# Docking a helical minibinder against L33 of a TusE/DsrC/DsvC family protein

L33 is the residue to look at first. It sits on a target helix as an exposed greasy knob, and in the starting model four binder side chains packed against it: Y14, L17 and V18 from helix 1, and F69 from helix 3. The target is a TusE/DsrC/DsvC family sulfur relay protein from a Hyphomicrobiales bacterium, possibly just one domain of it.

Target: MHDILHPSQTGQNNEFPNAPVGWTTTEAQEKALAFGIKLGEDHWELVKVLQGCYAEDQNPPVRRLCDALAAVFKPRGGRKYLQQLFPGGPVTQGCAIAGLEPPAGTTNGSVGSVQ

The binder was an 86-residue helical minibinder.

Starting binder: HSAAEDAARDRRIYDELVDINQAIIRIKQQRAGGDLRMLRARNISYIGQIKRKLRQAKSPELKRITRKFIASAERELRRIEEAMAQ

The two are predicted to dock like this:
Amino acid sequence: MHDILHPSQTGQNNEFPNAPVGWTTTEAQEKALAFGIKLGEDHWELVKVLQGCYAEDQNPPVRRLCDALAAVFKPRGGRKYLQQLFPGGPVTQGCAIAGLEPPAGTTNGSVGSVQ
Amino acid sequence: HSAAEDAARDRRIYDELVDINQAIIRIKQQRAGGDLRMLRARNISYIGQIKRKLRQAKSPELKRITRKFIASAERELRRIEEAMAQ
Repeated sequence: MHDILHPSQTGQNNEFPNAPVGWTTTEAQEKALAFGIKLGEDHWELVKVLQGCYAEDQNPPVRRLCDALAAVFKPRGGRKYLQQLFPGGPVTQGCAIAGLEPPAGTTNGSVGSVQ
Repeated sequence: HSAAEDAARDRRIYDELVDINQAIIRIKQQRAGGDLRMLRARNISYIGQIKRKLRQAKSPELKRITRKFIASAERELRRIEEAMAQ
């Protein structure tokens, strides 16, 4: 059902209850193509986790996103598996695919001395 | 041709586009003083392959995605040609 051929049949409101306004699975597939990622069930689950985090806190820190993903994917291989799903970073690439702004609290989010 | 057959065909086309872009990404990551003429030739070949997928695609959404991919690949080709001129 995550098909770009039938956007009216995606059921995006039912399947992705926390999706940003205007987001579609077609947009997600476009971003995944740009990253060279074939979207599967675990990728879509990661998208739902991130969208859920942003529904609770519109400005979540990166640590909160990492913790949420680790909690869900721990039984499937944790951080190593997440890196296999998203070679450019599960938070960075996951947020782009999910239609979410990059998380606050990156190293350059404050004036001067950041890591 | 049924809606299911068209959807399956366009899913295959999409997956093939991802395969092409994965190949492009790997070549970029492995670049270290590579032969610019070979890189140019590979990029021209990939653009041709992507254009053939555009002709095969049925859904307007897949066509739009594919056109954007062509534009991105053509920008990369121009970067290679600029590097060759230096």

Around L33, the target offered two charges of opposite sign. E30, on the same helix, paired with binder K68. K38, in the loop after the helix, paired with binder D19. Between them, binder Y14, N21 and Q22 made side-chain H-bonds to target backbone, and the target's N-terminal stretch (I4 to P7) lay along the edge.

Structures and outcomes here are all computed, not measured: each effect comes from how a structure prediction model scored the interface. Each variant was built on the running best, which at first was the starting design.

## 1. D15Y

This variant swapped D15 for tyrosine on helix 1, and predicted binding was sharply reduced. The running best stayed as it was. D15 had only grazed target K38, yet with Y15 the model could no longer place the binder with confidence. A likely reason is charge: aspartate suits a neighboring lysine, and tyrosine gives that up while adding bulk.

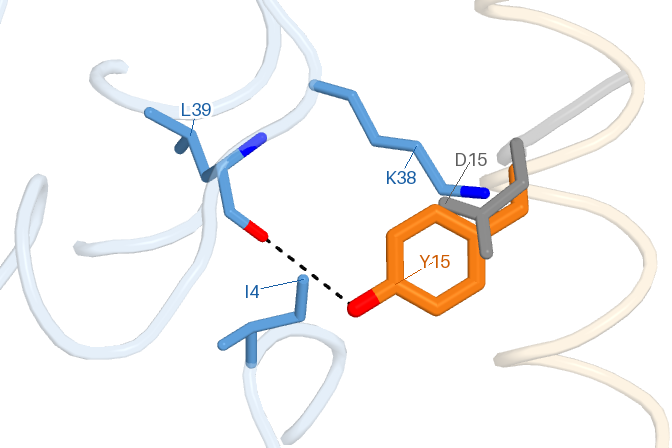
Close-up of D15Y, with the old side chain in gray, the new one in orange and target residues I4, K38 and L39 in blue. Each close-up shows one of several predicted models, with close polar atoms joined by dashes; only those that persist from model to model count as bonds in the text.

## 2. Q22R

Here Q22, also on helix 1, became arginine, and predicted binding was essentially unchanged. The swap was not carried forward. Q22 had H-bonded to the backbone of target G36 and packed against it. R22 kept both contacts and reached K38 as well, though that put two positive charges close together. The retained G36 contacts probably offset the repulsion.

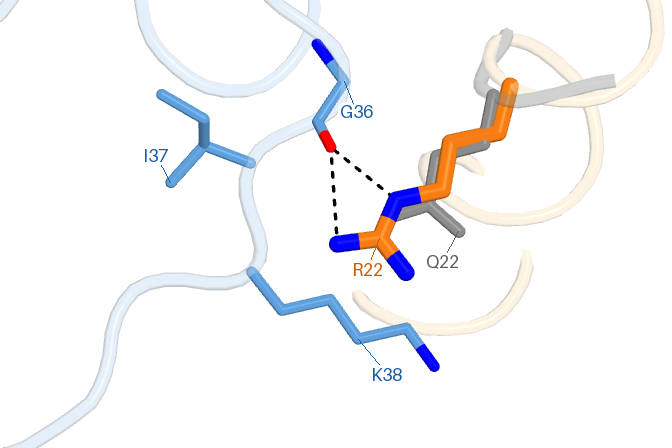
Close-up of Q22R beside target residues G36, I37 and K38.

## 3. R11K + N21W

This variant paired R11K with N21W, both on helix 1, and the modelled interaction became far weaker. Both swaps were dropped. R11 had made only slight contact with target L5, and lysine keeps its positive charge. N21 had been doing more, with side-chain H-bonds to the backbone of L33 and A34. Tryptophan is much larger and has no amide group, which may be why the placement was lost, but the pair was never separated.

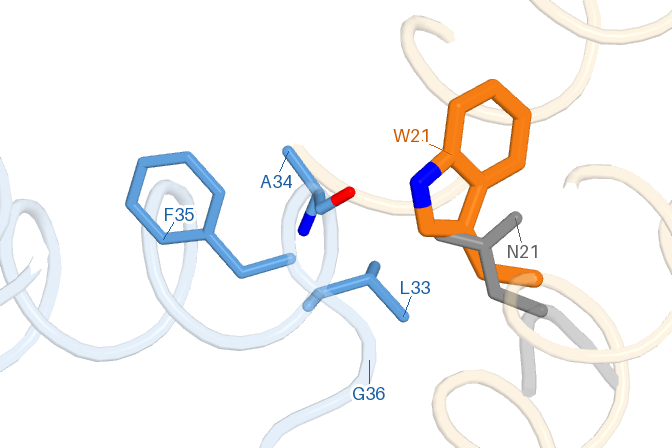
Close-up of N21W, laid onto the earlier design's pose, near target residues L33, A34, F35 and G36.

## 4. R11N + D15K

R11N and D15K went in together, and the combination was predicted to be strongly damaging. The starting design remained the running best. Before the change, R11 lay lightly against target L5 and D15 sat near K38. Afterward, neither contact could be assigned reliably. D15K set a lysine facing a lysine, so repulsion is a reasonable suspect, though R11N may have contributed.

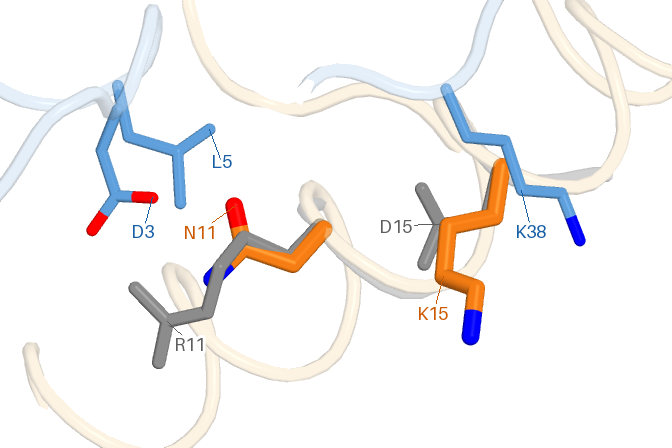
Close-up of R11N and D15K, laid onto the earlier design's pose, with target residues D3, L5 and K38.

## 5. D19N + Q22A

This variant neutralized D19 and trimmed Q22 to alanine. Predicted affinity fell steeply, and neither swap was kept. D19 had held a salt bridge with target K38, while Q22 had H-bonded to the backbone of G36. Asparagine has no charge to pair with lysine, and alanine's side chain cannot H-bond at all. Losing both anchors at once plausibly explains the result, but not how much each one mattered.

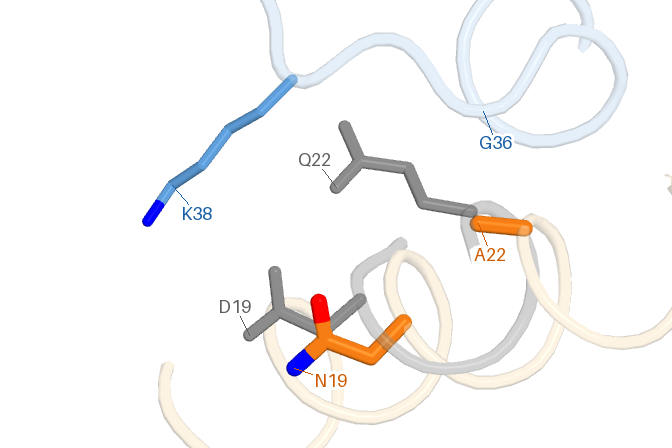
Close-up of D19N and Q22A beside target residues G36 and K38.

## 6. D10E + F69M

D10E on helix 1 was combined with F69M on helix 3, and the modelled interaction weakened drastically. The running best did not change. D10 had packed on target L5, and glutamate keeps its charge with a slightly longer side chain. F69 had laid its aromatic ring against L33. Methionine is still greasy but has no ring, which may have cost some of that packing. The shared trial leaves the blame open.

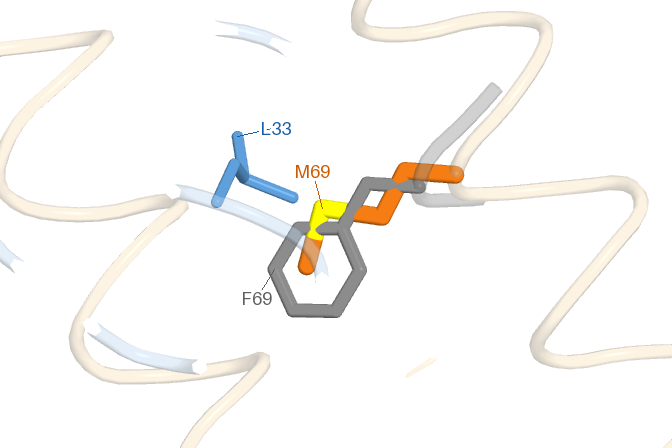
Close-up of F69M against target residue L33.

## 7. A7E + F69M

F69M appeared again, this time with A7E near the start of helix 1. The pair was predicted to be heavily damaging, so it was set aside. A7 was a small residue resting on target H6, and glutamate put a larger, charged group there. At position 69, the ring against L33 was again replaced by a flexible chain. Either change could have hurt, and F69M was still untested alone.

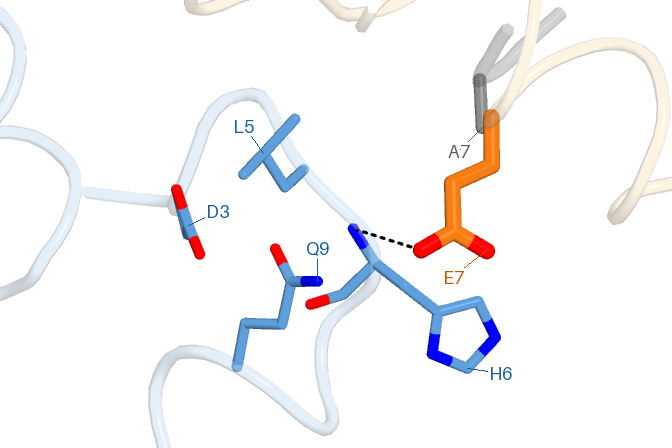
Close-up of A7E near target residues D3, L5, H6 and Q9.

## 8. I65Q

This was a single swap on helix 3, isoleucine to glutamine, and it caused a large predicted loss of binding. I65 therefore stayed. It had packed on target I4 and against E30, and with Q65 the model found no dependable placement. Because nothing else changed, the loss belongs to this position. The likely problem is a polar amide where a greasy side chain had been covering I4.

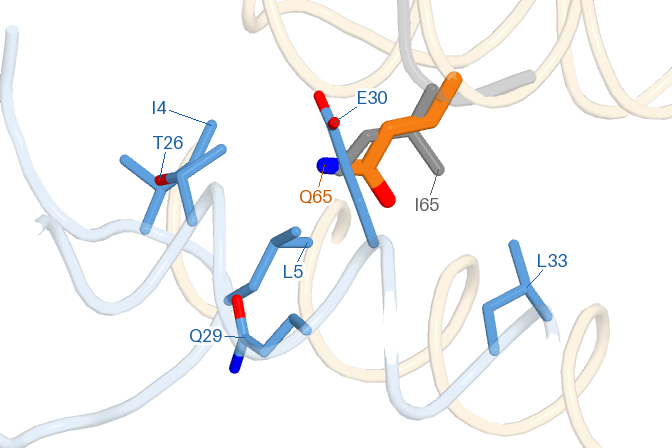
Close-up of I65Q among target residues I4, L5, T26, Q29, E30 and L33.

## 9. Y14F

Y14F removed a single hydroxyl group, and predicted affinity dropped severely. Tyrosine was retained. Y14 had packed on target I4, Q29 and L33 while its side chain H-bonded to the backbone of Q29 and L33. Phenylalanine keeps the ring but cannot make those H-bonds. That makes the hydroxyl the probable source of the loss, and a good example of how much one polar atom can matter within a greasy contact.

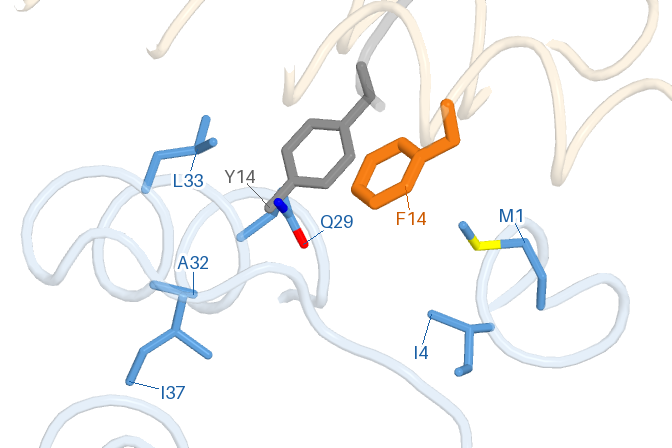
Close-up of Y14F with target residues M1, I4, Q29, A32, L33 and I37.

## 10. S59V + I65H

S59V, in a loop, was tested with I65H on helix 3, and predicted binding was greatly reduced. Neither swap entered the running best. S59 had only brushed target L5, whereas I65 had packed on I4 and E30. Histidine is more polar than isoleucine and a poorer match for I4, which fits the I65Q result. S59V was not tested separately, so its share is unknown.

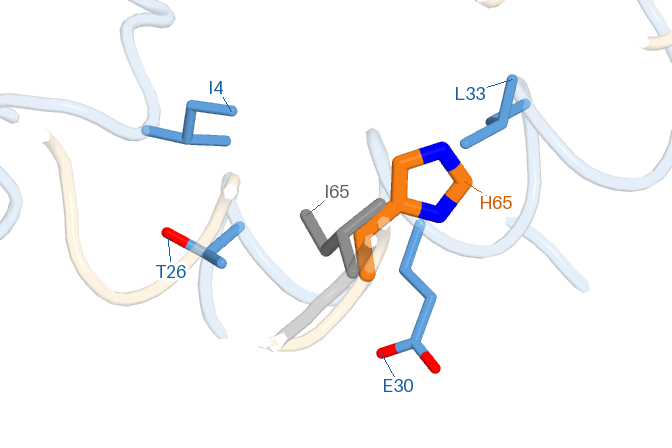
Close-up of I65H, laid onto the earlier design's pose, with target residues I4, T26, E30 and L33.

## 11. I65E

Glutamate alone at position 65 was also predicted to be severely damaging, and I65 was kept once more. The original side chain had packed against both I4 and E30 of the target. E65 would bring a negative charge toward E30, which is negative too, and would give up the greasy match to I4. Both effects point the same way, though the model offered no trustworthy contacts to confirm them.

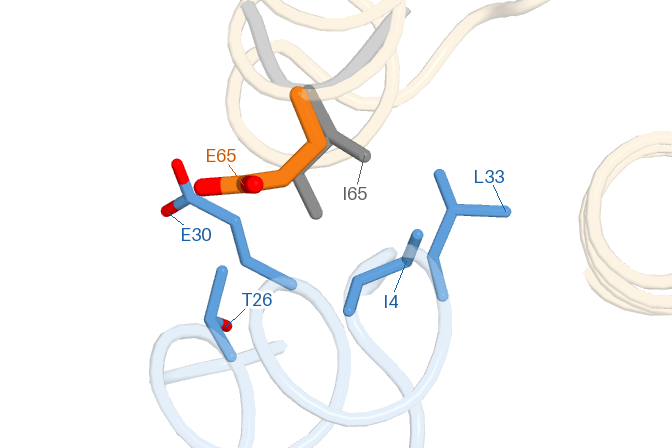
Close-up of I65E, laid onto the earlier design's pose, with target residues I4, T26, E30 and L33.

## 12. D6R + D19E

D6R and D19E, both on helix 1, formed the next variant, and the modelled interaction was much weaker. The running best was untouched. D19E kept the negative charge that had paired with target K38, but on a longer side chain. D6R reversed a charge at a position that had only lightly met L5. The contacts do not show which swap did the harm, or whether both did.

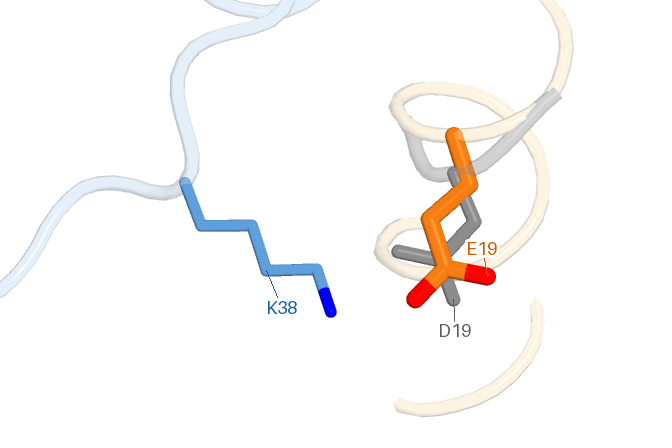
Close-up of D19E, laid onto the earlier design's pose, beside target residue K38.

## 13. L17I + F69Y

This variant changed two residues that had both packed on target L33: L17I and F69Y. It was predicted to be markedly damaging, and both originals stayed. Isoleucine is as greasy as leucine but differently shaped, while tyrosine keeps the ring and adds a polar hydroxyl. The L33 contact may be sensitive to such small changes, but the two swaps cannot be told apart here.

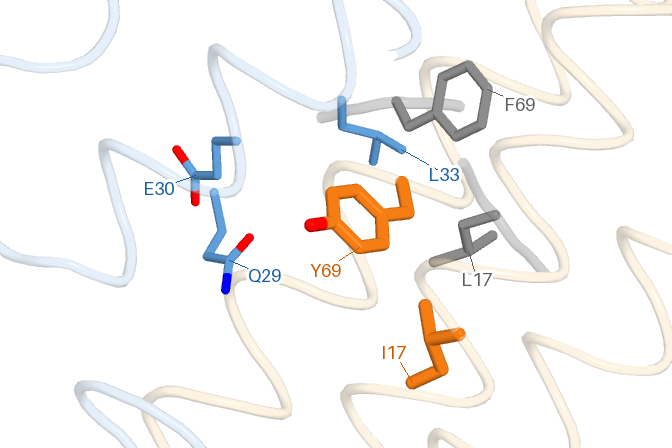
Close-up of L17I and F69Y around target residues Q29, E30 and L33.

## 14. N21Q

N21Q lengthened the side chain while keeping its amide, and predicted binding was improved. It became part of the running best. N21 had H-bonded to the backbone of target L33 and A34. Q21 kept the H-bond to A34, gave up the one to L33, and packed on the L33 side chain instead. The extra reach probably made that packing possible, at an acceptable cost in H-bonding.

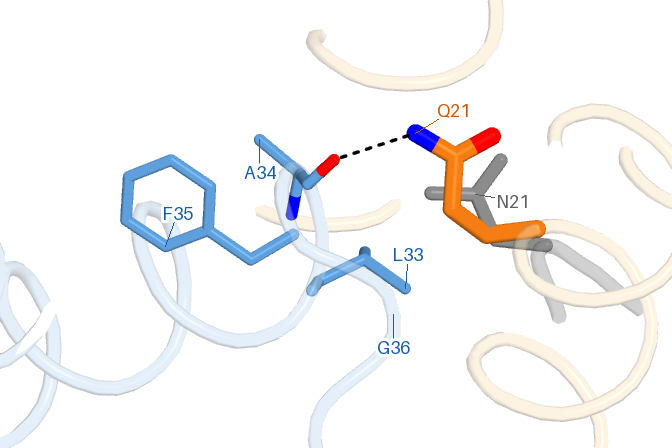
Close-up of N21Q with target residues L33, A34, F35 and G36.

## 15. Q22R + E74K

Built on the N21Q design, this variant brought back Q22R and added E74K on helix 3. Predicted affinity rose, and both swaps were carried forward. R22 again H-bonded to the backbone of G36 and packed there, still close to the like charge of K38. Position 74 had no steady target contact before or after. The contacts do not explain the gain: Q22R had been neutral in the starting design, and E74K was never tested alone.

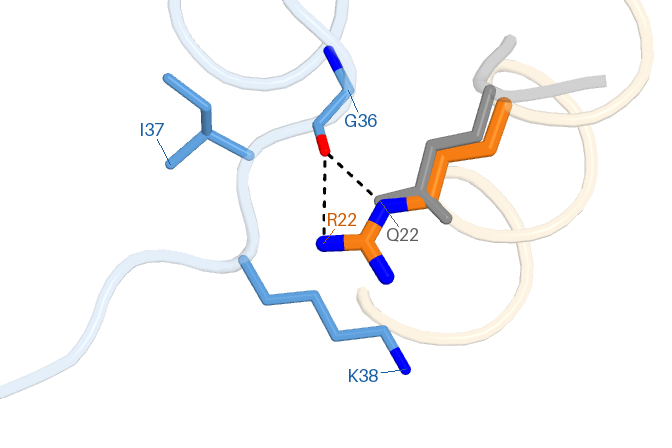
Close-up of Q22R in the N21Q background, near target residues G36, I37 and K38.

## 16. Y14L

Y14L replaced the tyrosine with a purely greasy side chain, and the predicted loss of binding was large. The swap was rejected. In the running best, Y14 still packed on target Q29 and L33 and H-bonded to the backbone of both. Leucine can pack but has neither ring nor hydroxyl. Together with Y14F, this suggests that greasy contact alone is not enough here.

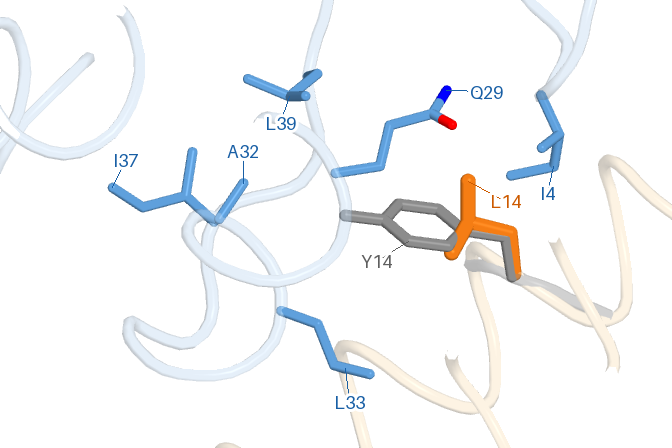
Close-up of Y14L, laid onto the earlier design's pose, with target residues I4, Q29, A32, L33, I37 and L39.

## The overall best

The best design was the start plus N21Q, Q22R and E74K. It was predicted to bind better than the starting design, with a confidently modelled interface.

Final binder: HSAAEDAARDRRIYDELVDIQRAIIRIKQQRAGGDLRMLRARNISYIGQIKRKLRQAKSPELKRITRKFIASAKRELRRIEEAMAQ

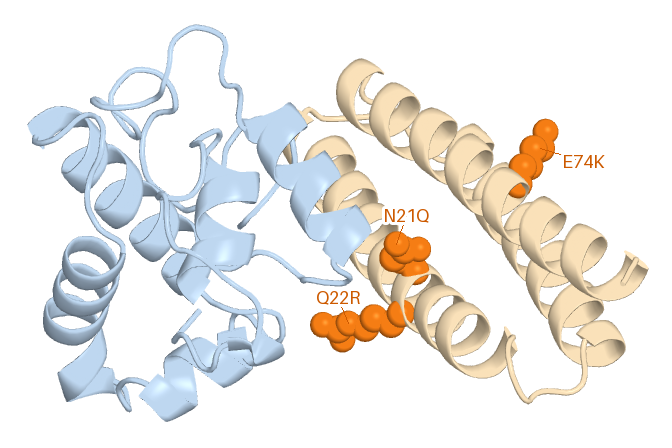
The whole final complex, with the target in pale blue, the binder in pale orange and the side chains that differ from the start as orange spheres.

## What this target wants from a binder

The predictions favor a tyrosine at 14, facing L33 and Q29. It needs both its ring and its hydroxyl, since neither phenylalanine nor leucine was an adequate substitute. They also favor a greasy residue at 65: glutamine and glutamate each failed alone, and histidine failed in company.

At 21, a side-chain amide that reaches the backbone of A34 works, and glutamine's added length was preferred. At 22, a side chain that H-bonds to the backbone of G36 is favored. Glutamine and arginine both manage this, even with K38 nearby.

Near K38, keep negative charge. D15Y failed alone, and D15K failed alongside another swap. D19 held its salt bridge in the final model, but changes there were only tested in pairs, so the preference for aspartate over glutamate is tentative. K68 paired with E30 throughout and was never varied.

F69 is best left alone for now, as methionine and tyrosine both appeared only in losing pairs. The same caution covers L17, A7 and D10. Above all, avoid trading away side-chain H-bonds to the target's backbone, or placing polar groups where I65 sits.